# Swaps in a minibinder against a GAF and ANTAR domain-containing protein

The target is a GAF and ANTAR domain-containing protein from Actinomycetes.

Target sequence: MTPARSSRVVGRREGPCYDAIDREPVLVANELRHDQRWPRYVPRAVAQGVKAQMGLRLFIEQETLGGLNLYSTQTDTIDPHLQHLAELFATHAALALGKARRIEDLTTALQTRKVIGQALGIVMERYQLDEDRAFQFMVRVSSHTNVKLRDIAQELVDQANSPKKRRTDA

Starting binder sequence: MDAEMRRLLRRLRAAARALADDDDVVDDDDDDDDEVEVEEEEDDDGRRIRTIRFPFRFEGGPWYWVLLTRRDDDDDD

Predicted complex (target, then binder):
């Protein structure tokens, strides 16, 4: 029948999947009860009936996007056909997850570009600077204050959008 | 065997797509997806981690738990 649905053991930040990120894209722990690599994880996993585990890192280039994990409660090994299939799939999953992250990055980048452009206009008008000099001004402020450029731009735009704020400039 | 491998691939692809789309976790009524569960947690850096899990086995073989996890990017560098 369907195996027990205990997930409390698999959510920890120690184990084959999480340790694969630094060394290898794939980690297999057959006969998990004898494995000494994860001294806090292994006793809990074994108490829940886990006998073998496989973790695969899902990544593109230098960035880990997630993981694929397989557990067996009935055998001391992970089926070699399942291992090969999981490895083949990991490339496809990494690409799909990478596309989703790129879409999120593009949306954030578009919003950031909009806010920076608005702030450039404010700086150009306020300080009588051309676009290049206004941009360099904002970059210098960002570098000097260690505040991200988008946050400086957002503050400028927020001030300009305040409907009740009276100008008190000298 | 080939049919079972294709079934696992189909489930893994559906899980990856659900995690990639961020908000596509709503099931449509009674299909085989009732065994698919989504969990959320945070890593040490505050990034959201989502996991889809389901049971799987080849015919006559042992049961496995299959877990696909996505770690969301952290914008706050």
């Amino acid at each position: 029948m369907t195996p027990a649905r205990s997930s409390r053991v698999v959510g920890r930040r120690e184990g084959p999947c999480y340790d694969a990120i630094d060394r290898e894209p794939v980690l297999v722990a057959n006969e998990l009860r004898h494995d000494q690599r994860w001294p806090r994880y292994v006793p809990r996993a074994v108490a829940q009936g886990v006998k073998a585990q496989m973790g695969l890192r899902l990544f593109i280039e230098q960035e880990t996007l997630g993981g694929l994990n397989l557990y067996s409660t009935q055998t001391d090994t992970i089926d070699p056909h399942l291992q090969h299939l999981a490895e083949l799939f990991a490339t496809h999953a990494a690409l799909a997850l990478g596309k989703a992250r790129r879409i999120e990055d593009l949306t954030t980048a578009l919003q950031t570009r909009k806010v920076i452009g608005q702030a450039l206009g404010i700086v150009m008008e306020r300080y009588q600077l051309d676009e290049d000099r206004a941009f360099q001004f904002m970059v210098r402020v960002s570098s000097h204050t260690n505040v991200k450029l988008r946050d400086i731009a957002q503050e400028l735009v927020d001030q300009a959008n305040s409907p009740k704020k009276r100008r008190t400039d000298a | 065997m080939d049919a079972e491998m294709r079934r696992l691939l189909r489930r893994l692809r559906a899980a990856a797509r659900a995690l990639a789309d961020d908000d596509d976790v709503v099931d449509d009524d009674d299909d085989d997806d009732d065994e698919v569960e989504v969990e959320e947690e945070e890593d040490d850096d505050g990034r959201r981690i989502r996991t889809i899990r389901f049971p799987f086995r080849f015919e006559g073989g042992p049961w496995y738990w299959v877990l696909l996890t996505r770690r969301d990017d952290d914008d706050d560098d």

All structures and binding effects here are computed rather than measured, and may be mistaken.

## Round 1: D44Q/I49E

Q: True or false: D44Q/I49E would cost the binder some predicted binding.

A: False; predicted binding is retained. In a binder loop, Gln44 gives up Asp44's salt bridge to target Arg13, suggesting that this charge pair is dispensable. Binder position 49 only grazes the target either way. The starting design remains the template, the best design so far, on which each round builds.

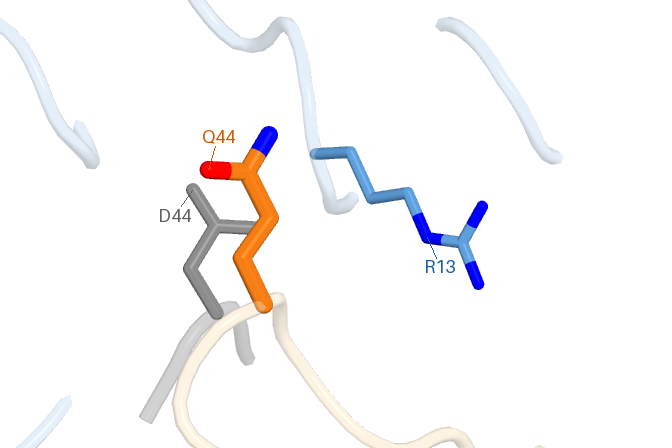
D44Q beside target Arg13, with the old side chain gray, the new one orange and the target blue. Only one of the repeated predictions is pictured each time, with dashes for its possible hydrogen bonds; only those that persist from model to model count as bonds in the text.

## Round 2: E42V/R53H

Q: What would you expect E42V/R53H to do to binding?

A: Probably nothing, so the template stays. Binder Val42 keeps the hydrogen bond to target Arg13, which uses its backbone. On the binder's second strand, His53 preserves Arg53's contact with target Ser7 and adds a hydrogen bond to target Arg5, without evident net benefit.

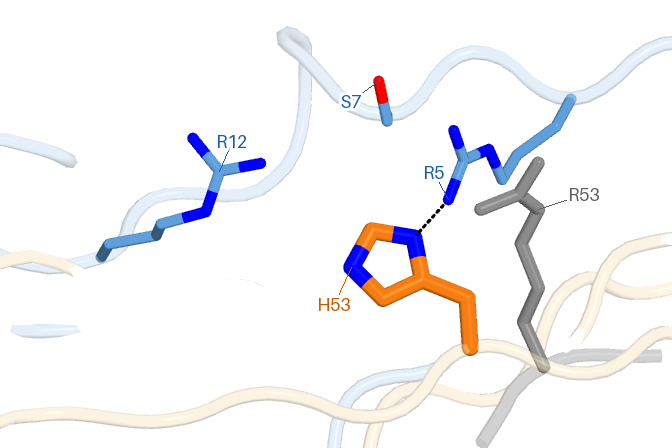
R53H with target Arg5, Ser7 and Arg12.

## Round 3: W63Y/Y64K

Q: Should I expect W63Y/Y64K to boost binding?

A: No, expect a steep decline. In the template, binder Trp63 lies against the target's N-terminus and Gln74, while binder Tyr64 meets target Ser72, Ile78 and Leu82 and hydrogen-bonds to the Asp79 backbone. Charged lysine plausibly suits that partly greasy site poorly, but the variant cannot be placed reliably, and either swap could be responsible.

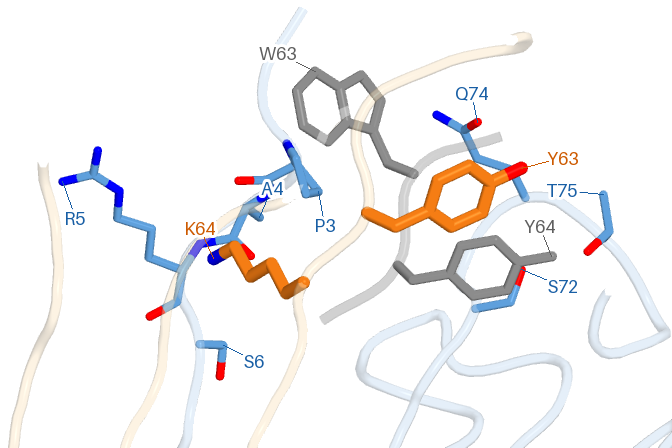
W63Y/Y64K laid onto the template's pose, near target Pro3, Ser72 and Gln74.

## Round 4: M5F/E35K/P55N

Q: True or false: M5F/E35K/P55N would weaken predicted binding.

A: False; predicted binding holds, and the template is unchanged. On the binder's helix, Phe5 takes over methionine's hydrophobic contact with target Leu85. Binder position 35 makes no lasting contact, and Asn55 loses proline's contact with target Pro3, which seems expendable.

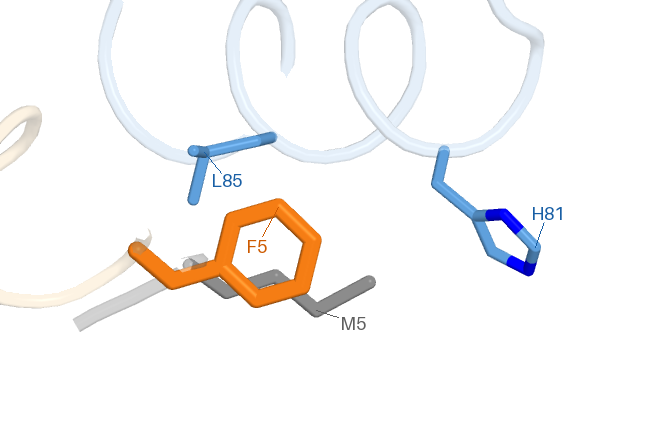
M5F with target His81 and Leu85.

## Round 5: Y64F/L67F/D73E

Q: How would you expect Y64F/L67F/D73E to affect binding, if at all?

A: Probably weaken it greatly. No dependable bound arrangement emerges. Binder Phe64 lacks the hydroxyl that bonded to the target's Asp79 backbone, and binder Phe67 may crowd target Asn69 and Tyr71, where the two proteins pair strands. Binder Glu73 retains the negative charge that sat near target Glu63. The effects cannot be separated.

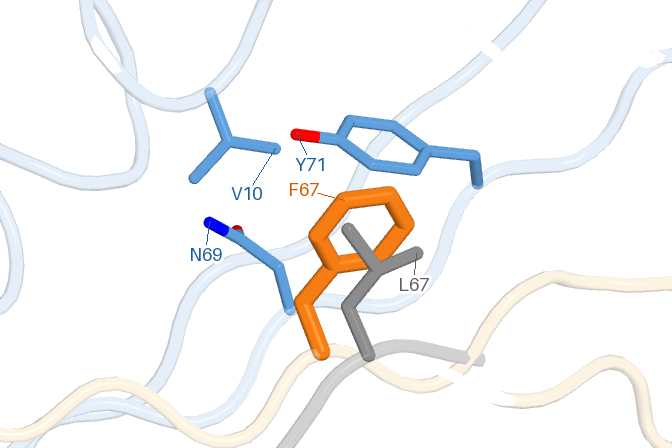
L67F with target Val10, Asn69 and Tyr71.

## Round 6: A16F/Y64L

Q: Is A16F/Y64L likely to boost binding?

A: No, a large decline is predicted. Binder Leu64 still touches target Ser72 and Leu82 but loses Ile78 and the bond to Asp79. On the binder's helix, Phe16 meets target Leu58 and Leu97, whereas alanine met Ala93. The binder shifts and loses its backbone pairing with target Leu65. Extra bulk at 16, a lost anchor at 64, or both could explain this.

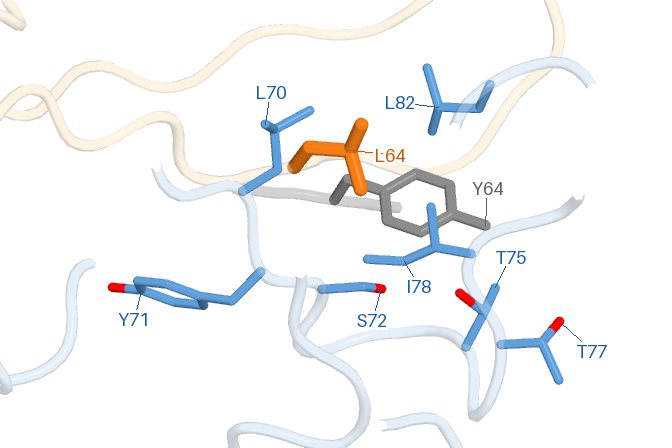
Y64L with target Ser72, Ile78 and Leu82.

## Round 7: L12Y/L68V

Q: True or false: L12Y/L68V would cost some predicted binding.

A: True, some is lost in the prediction. Binder Tyr12 keeps leucine's contact with target Phe89 and adds Ala93. On the binder's third strand, however, the shorter Val68 only brushes target Leu68, against which leucine rested. Looser packing there may outweigh the helix's added contacts, though tyrosine could also fit poorly.

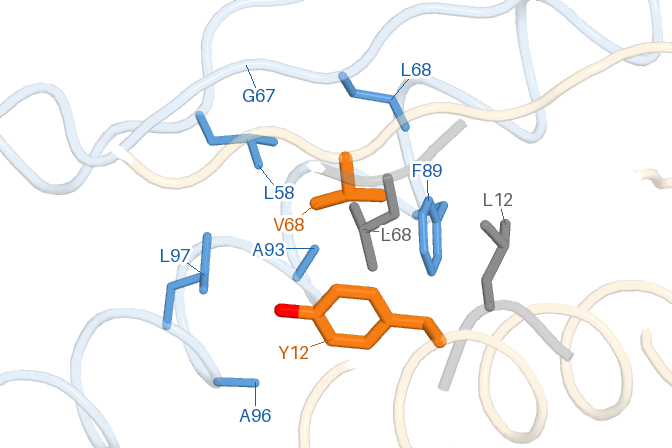
L12Y/L68V with target Leu68, Phe89 and Ala93.

## Round 8: D44E/R71Y

Q: Kindly tell me what you would expect D44E/R71Y to do to binding.

A: Probably strengthen it, and this variant becomes the template. Binder Tyr71 keeps arginine's backbone pairing with target Leu65, lies against target Ile21, Thr64, Leu65 and Gly66, and gains a backbone hydrogen bond to target Arg101. Binder Glu44 preserves the salt bridge to target Arg13. The ring's added packing seems the likelier cause, although the swaps came together.

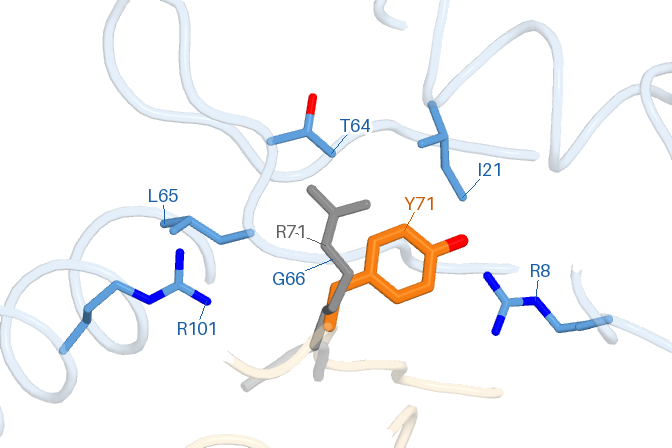
R71Y with target Ile21, Thr64, Leu65, Gly66 and Arg101.

## Round 9: M5F/A20Y/D72E

Q: Should I expect a binding boost from M5F/A20Y/D72E?

A: No, expect a decline. Binder Ala20 skimmed the target helix; Tyr20 presses on target Leu97, and the salt bridge from binder Arg70 to target Glu104 disappears. Binder Phe5, tolerated earlier, adds target Leu88, while binder Glu72 loses only a glancing contact with target Arg101. Tyrosine may therefore be too bulky at 20.

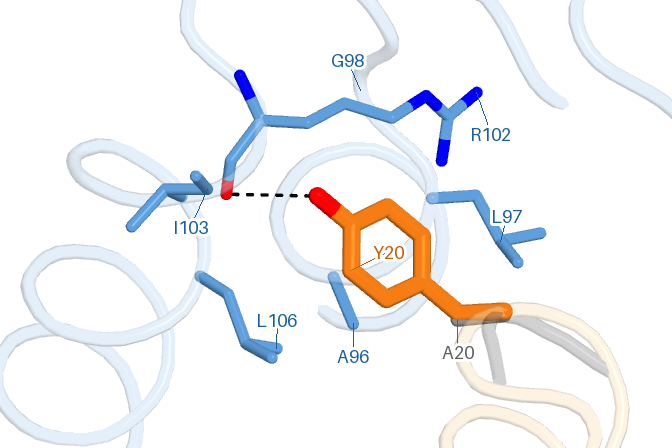
A20Y near target Ala96 and Leu97, with the old binder laid onto the new pose.

## Round 10: E39T/F58E/L68I

Q: True or false: E39T/F58E/L68I would reduce modelled binding.

A: True, modelled binding falls. The binder's loop residue Phe58 covered target Asp79, His81 and Leu82. Glutamate hydrogen-bonds to His81 but removes that cover and brings a like charge near Asp79, a plausible penalty. Binder Ile68 keeps target Leu68 and adds Phe89, while binder Thr39 hardly reaches target Arg8.

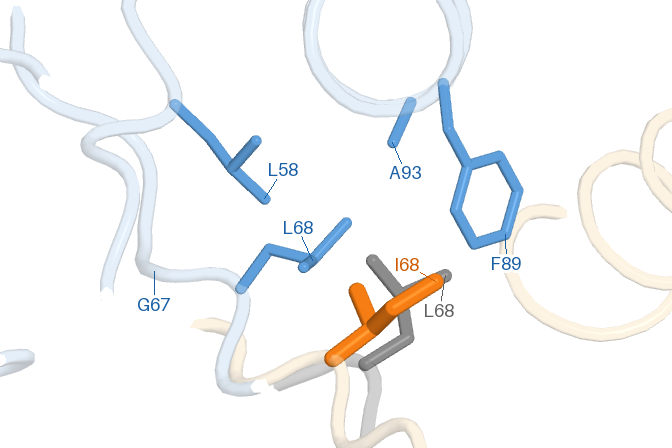
L68I with target Leu58, Leu68 and Phe89.

## Round 11: E39Q/L67N

Q: What effect on binding would you predict for E39Q/L67N?

A: Probably none, so neither swap is kept. Like leucine, binder Asn67 pairs with the backbone of target Asn69 and touches target Tyr71, suggesting that this position need not be hydrophobic. Binder position 39 has no stable contact before or after.

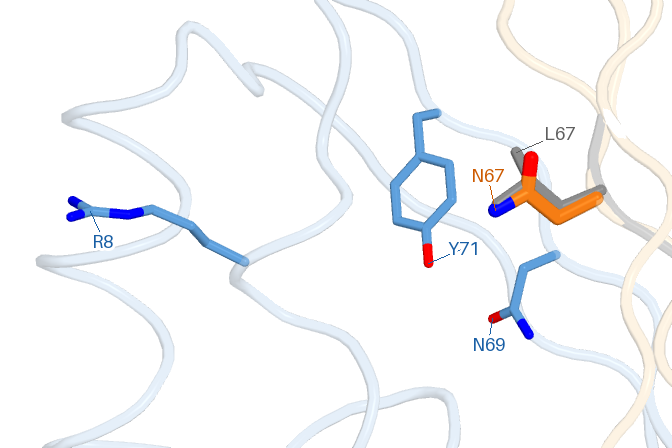
L67N with target Arg8, Asn69 and Tyr71.

## Round 12: A16L/W65D

Q: Should I expect A16L/W65D to boost binding?

A: Yes, a boost is predicted, and both swaps enter the template. Binder Ala16 scarcely reached the target helix, whereas Leu16 nestles among its Phe89, Ala93, Ala96 and Leu97. Binder Asp65 sheds tryptophan's packing against target Pro3 and Tyr71 but keeps the backbone pairing. Filling the hydrophobic patch probably drives the gain, though leucine is not tested alone.

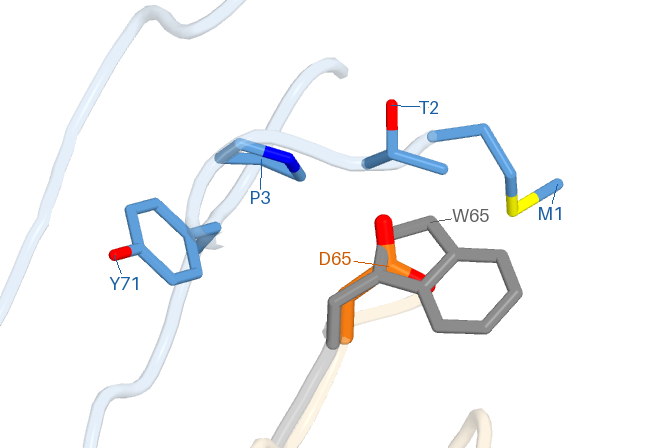
W65D with target Met1, Thr2, Pro3 and Tyr71.

## Round 13: Y64F/D65T/R70N

Q: True or false: Y64F/D65T/R70N would sacrifice some predicted binding.

A: True, and the predicted loss is large. Binder Phe64 still meets target Ile78 and Leu82 but cannot hydrogen-bond to Asp79. Binder Asn70 loses the salt bridge to target Glu104, while binder Thr65 stays paired with target Tyr71. The binder shifts, and its helix leaves target Leu85. The lost polar links may have held it in register.

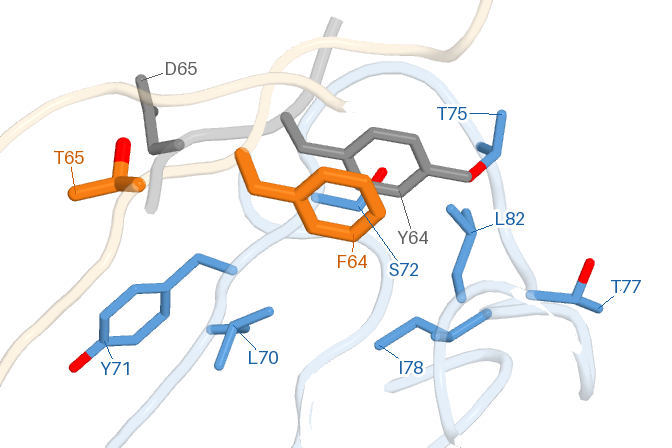
Y64F/D65T with target Tyr71, Ser72, Ile78 and Leu82.

## Round 14: E41D/R53D/L68G

Q: What would you expect E41D/R53D/L68G to do to binding strength?

A: Probably weaken it severely. The variant has no trustworthy placement, so only the template's contacts offer clues. Binder Glu41 and Arg53 made little or no contact, but binder Leu68 sat against target Leu68 and Phe89. Glycine removes that side chain and tends to destabilize strands, making it the main suspect.

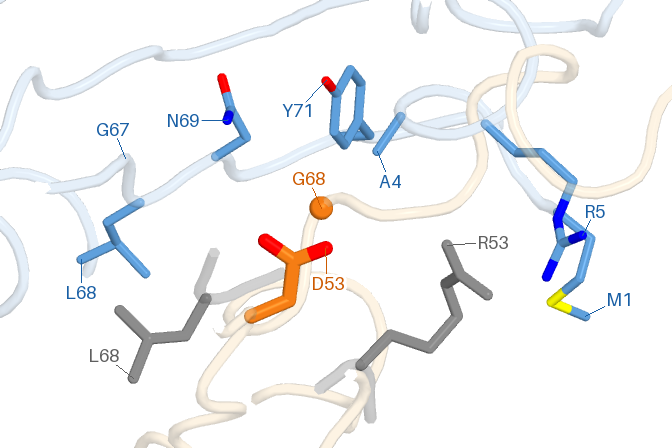
R53D/L68G laid onto the template's pose, near target Ala4, Arg5 and Leu68.

## Round 15: M5L/A20V/E39Y

Q: Can I expect stronger binding from M5L/A20V/E39Y?

A: Yes, a gain is predicted, and this becomes the template. Binder Val20 settles against target Ala100, which alanine only grazed. On the binder's first strand, Tyr39 reaches target Arg8, where glutamate had no lasting contact; aromatic rings often suit arginine. Binder Leu5 maintains contact with target Leu85. Either new contact could contribute.

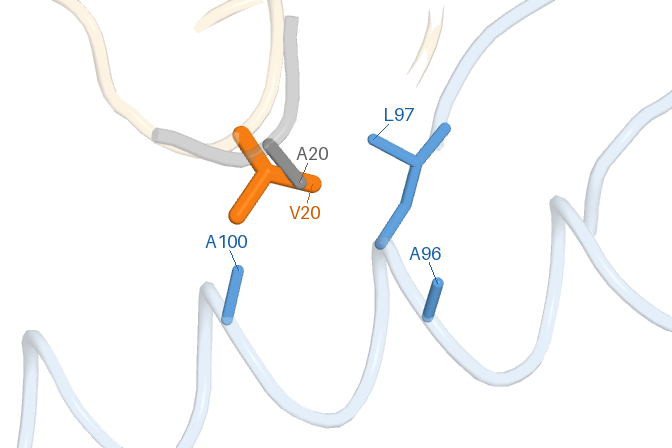
A20V with target Ala96, Leu97 and Ala100.

## Round 16: L12R/Y39H/L67M

Q: True or false: L12R/Y39H/L67M would cost the binder some computed binding.

A: True, computed binding drops sharply. Binder Arg12 gains a hydrogen bond to target His92 but replaces leucine with a charge beside target Phe89, which may be costly to bury. Binder His39 loses target Arg8, another possible cause, while binder Met67 keeps leucine's contacts.

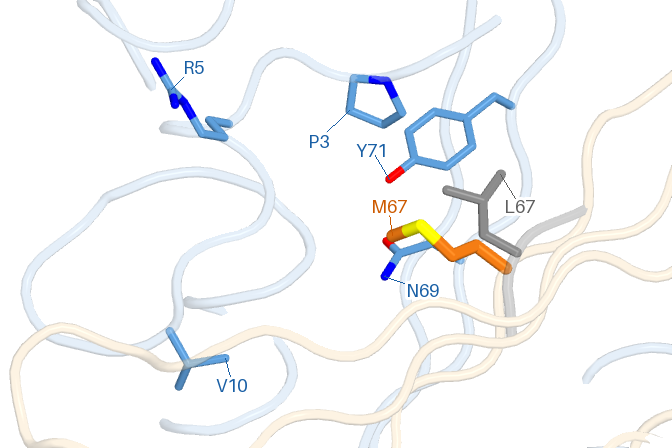
L67M with target Val10, Asn69 and Tyr71.

## Round 17: E41Q/F58M/V66N

Q: How do you expect binding to respond to E41Q/F58M/V66N?

A: It is predicted to weaken greatly, with no reliable complex to inspect. Binder Val66 rested on target Leu70, a hydrophobic partner that polar asparagine probably suits badly. Binder Met58 also removes the ring that covered target Asp79 and Leu82. Binder Glu41 only skimmed target Arg8, so its swap seems less important.

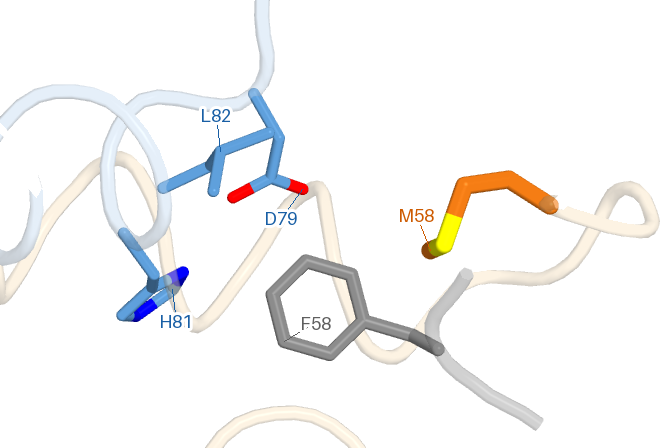
F58M laid onto the template's pose, with target Asp79, His81 and Leu82.

## Round 18: M1L/L67V

Q: Should I expect M1L/L67V to improve binding?

A: No, expect no real change; the template stands. Binder Leu1 loses methionine's contact with target His81, apparently a minor one. Binder Val67 preserves both the backbone pairing with target Asn69 and the contact with target Tyr71.

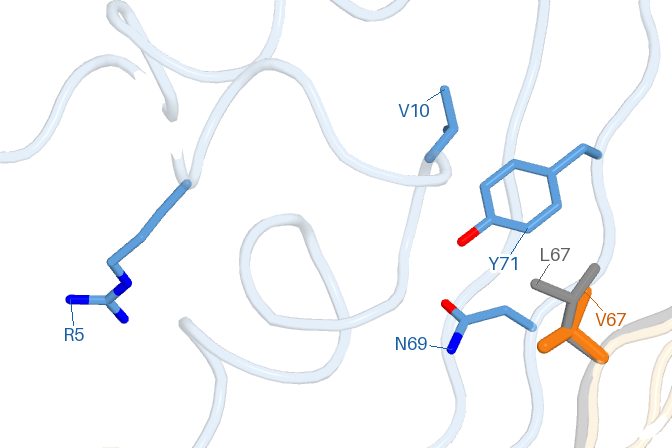
L67V with target Arg5, Val10, Asn69 and Tyr71.

## The resulting design

The best design comes from round 15 and carries M5L/A16L/A20V/E39Y/D44E/W65D/R71Y. It is predicted to bind far better than the start, with a confidently modelled interface.

Final binder sequence: MDAELRRLLRRLRAALRALVDDDDVVDDDDDDDDEVEVYEEEDEDGRRIRTIRFPFRFEGGPWYDVLLTRYDDDDDD

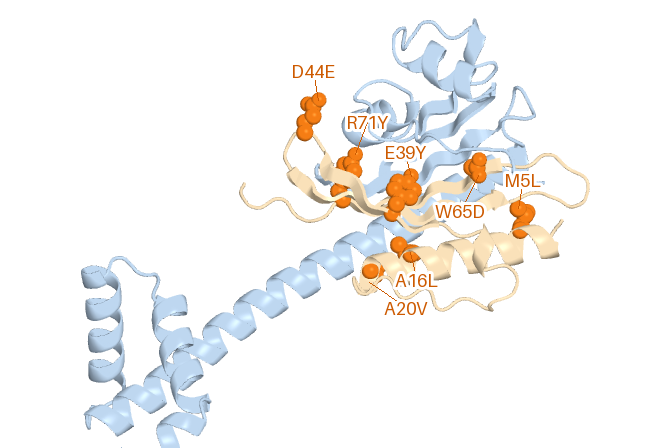
The final complex, with the target pale blue, the binder pale orange and side chains that differ from the start as orange spheres.

## What this target wants from a binder

The predictions favor a binder strand paired, backbone to backbone, with the target's Leu65 to Tyr71 stretch. Since swaps came in groups, individual preferences are inferences. On that binder strand, keep Tyr64 for its ring and hydroxyl, Val66 and Leu68 for hydrophobic packing, Arg70 for its salt bridge to target Glu104, and Tyr71 for its broad contact around target Ile21 and Thr64. Binder positions 65 and 67 look more permissive: 65 accepts aspartate, and 67 asparagine or valine.

On the binder's helix, the predictions favor aliphatic side chains sized to the target helix: leucine at 12 and 16 near target Phe89, valine at 20 against target Ala100, and a hydrophobic residue at 5 against target Leu85. Aromatic rings suit binder position 58, over target Leu82, and 39, beside target Arg8.

The predictions discourage replacing binder Tyr64, shortening Leu68, putting charged or polar residues at 12, 58 or 66, and placing large rings at 16 or 20.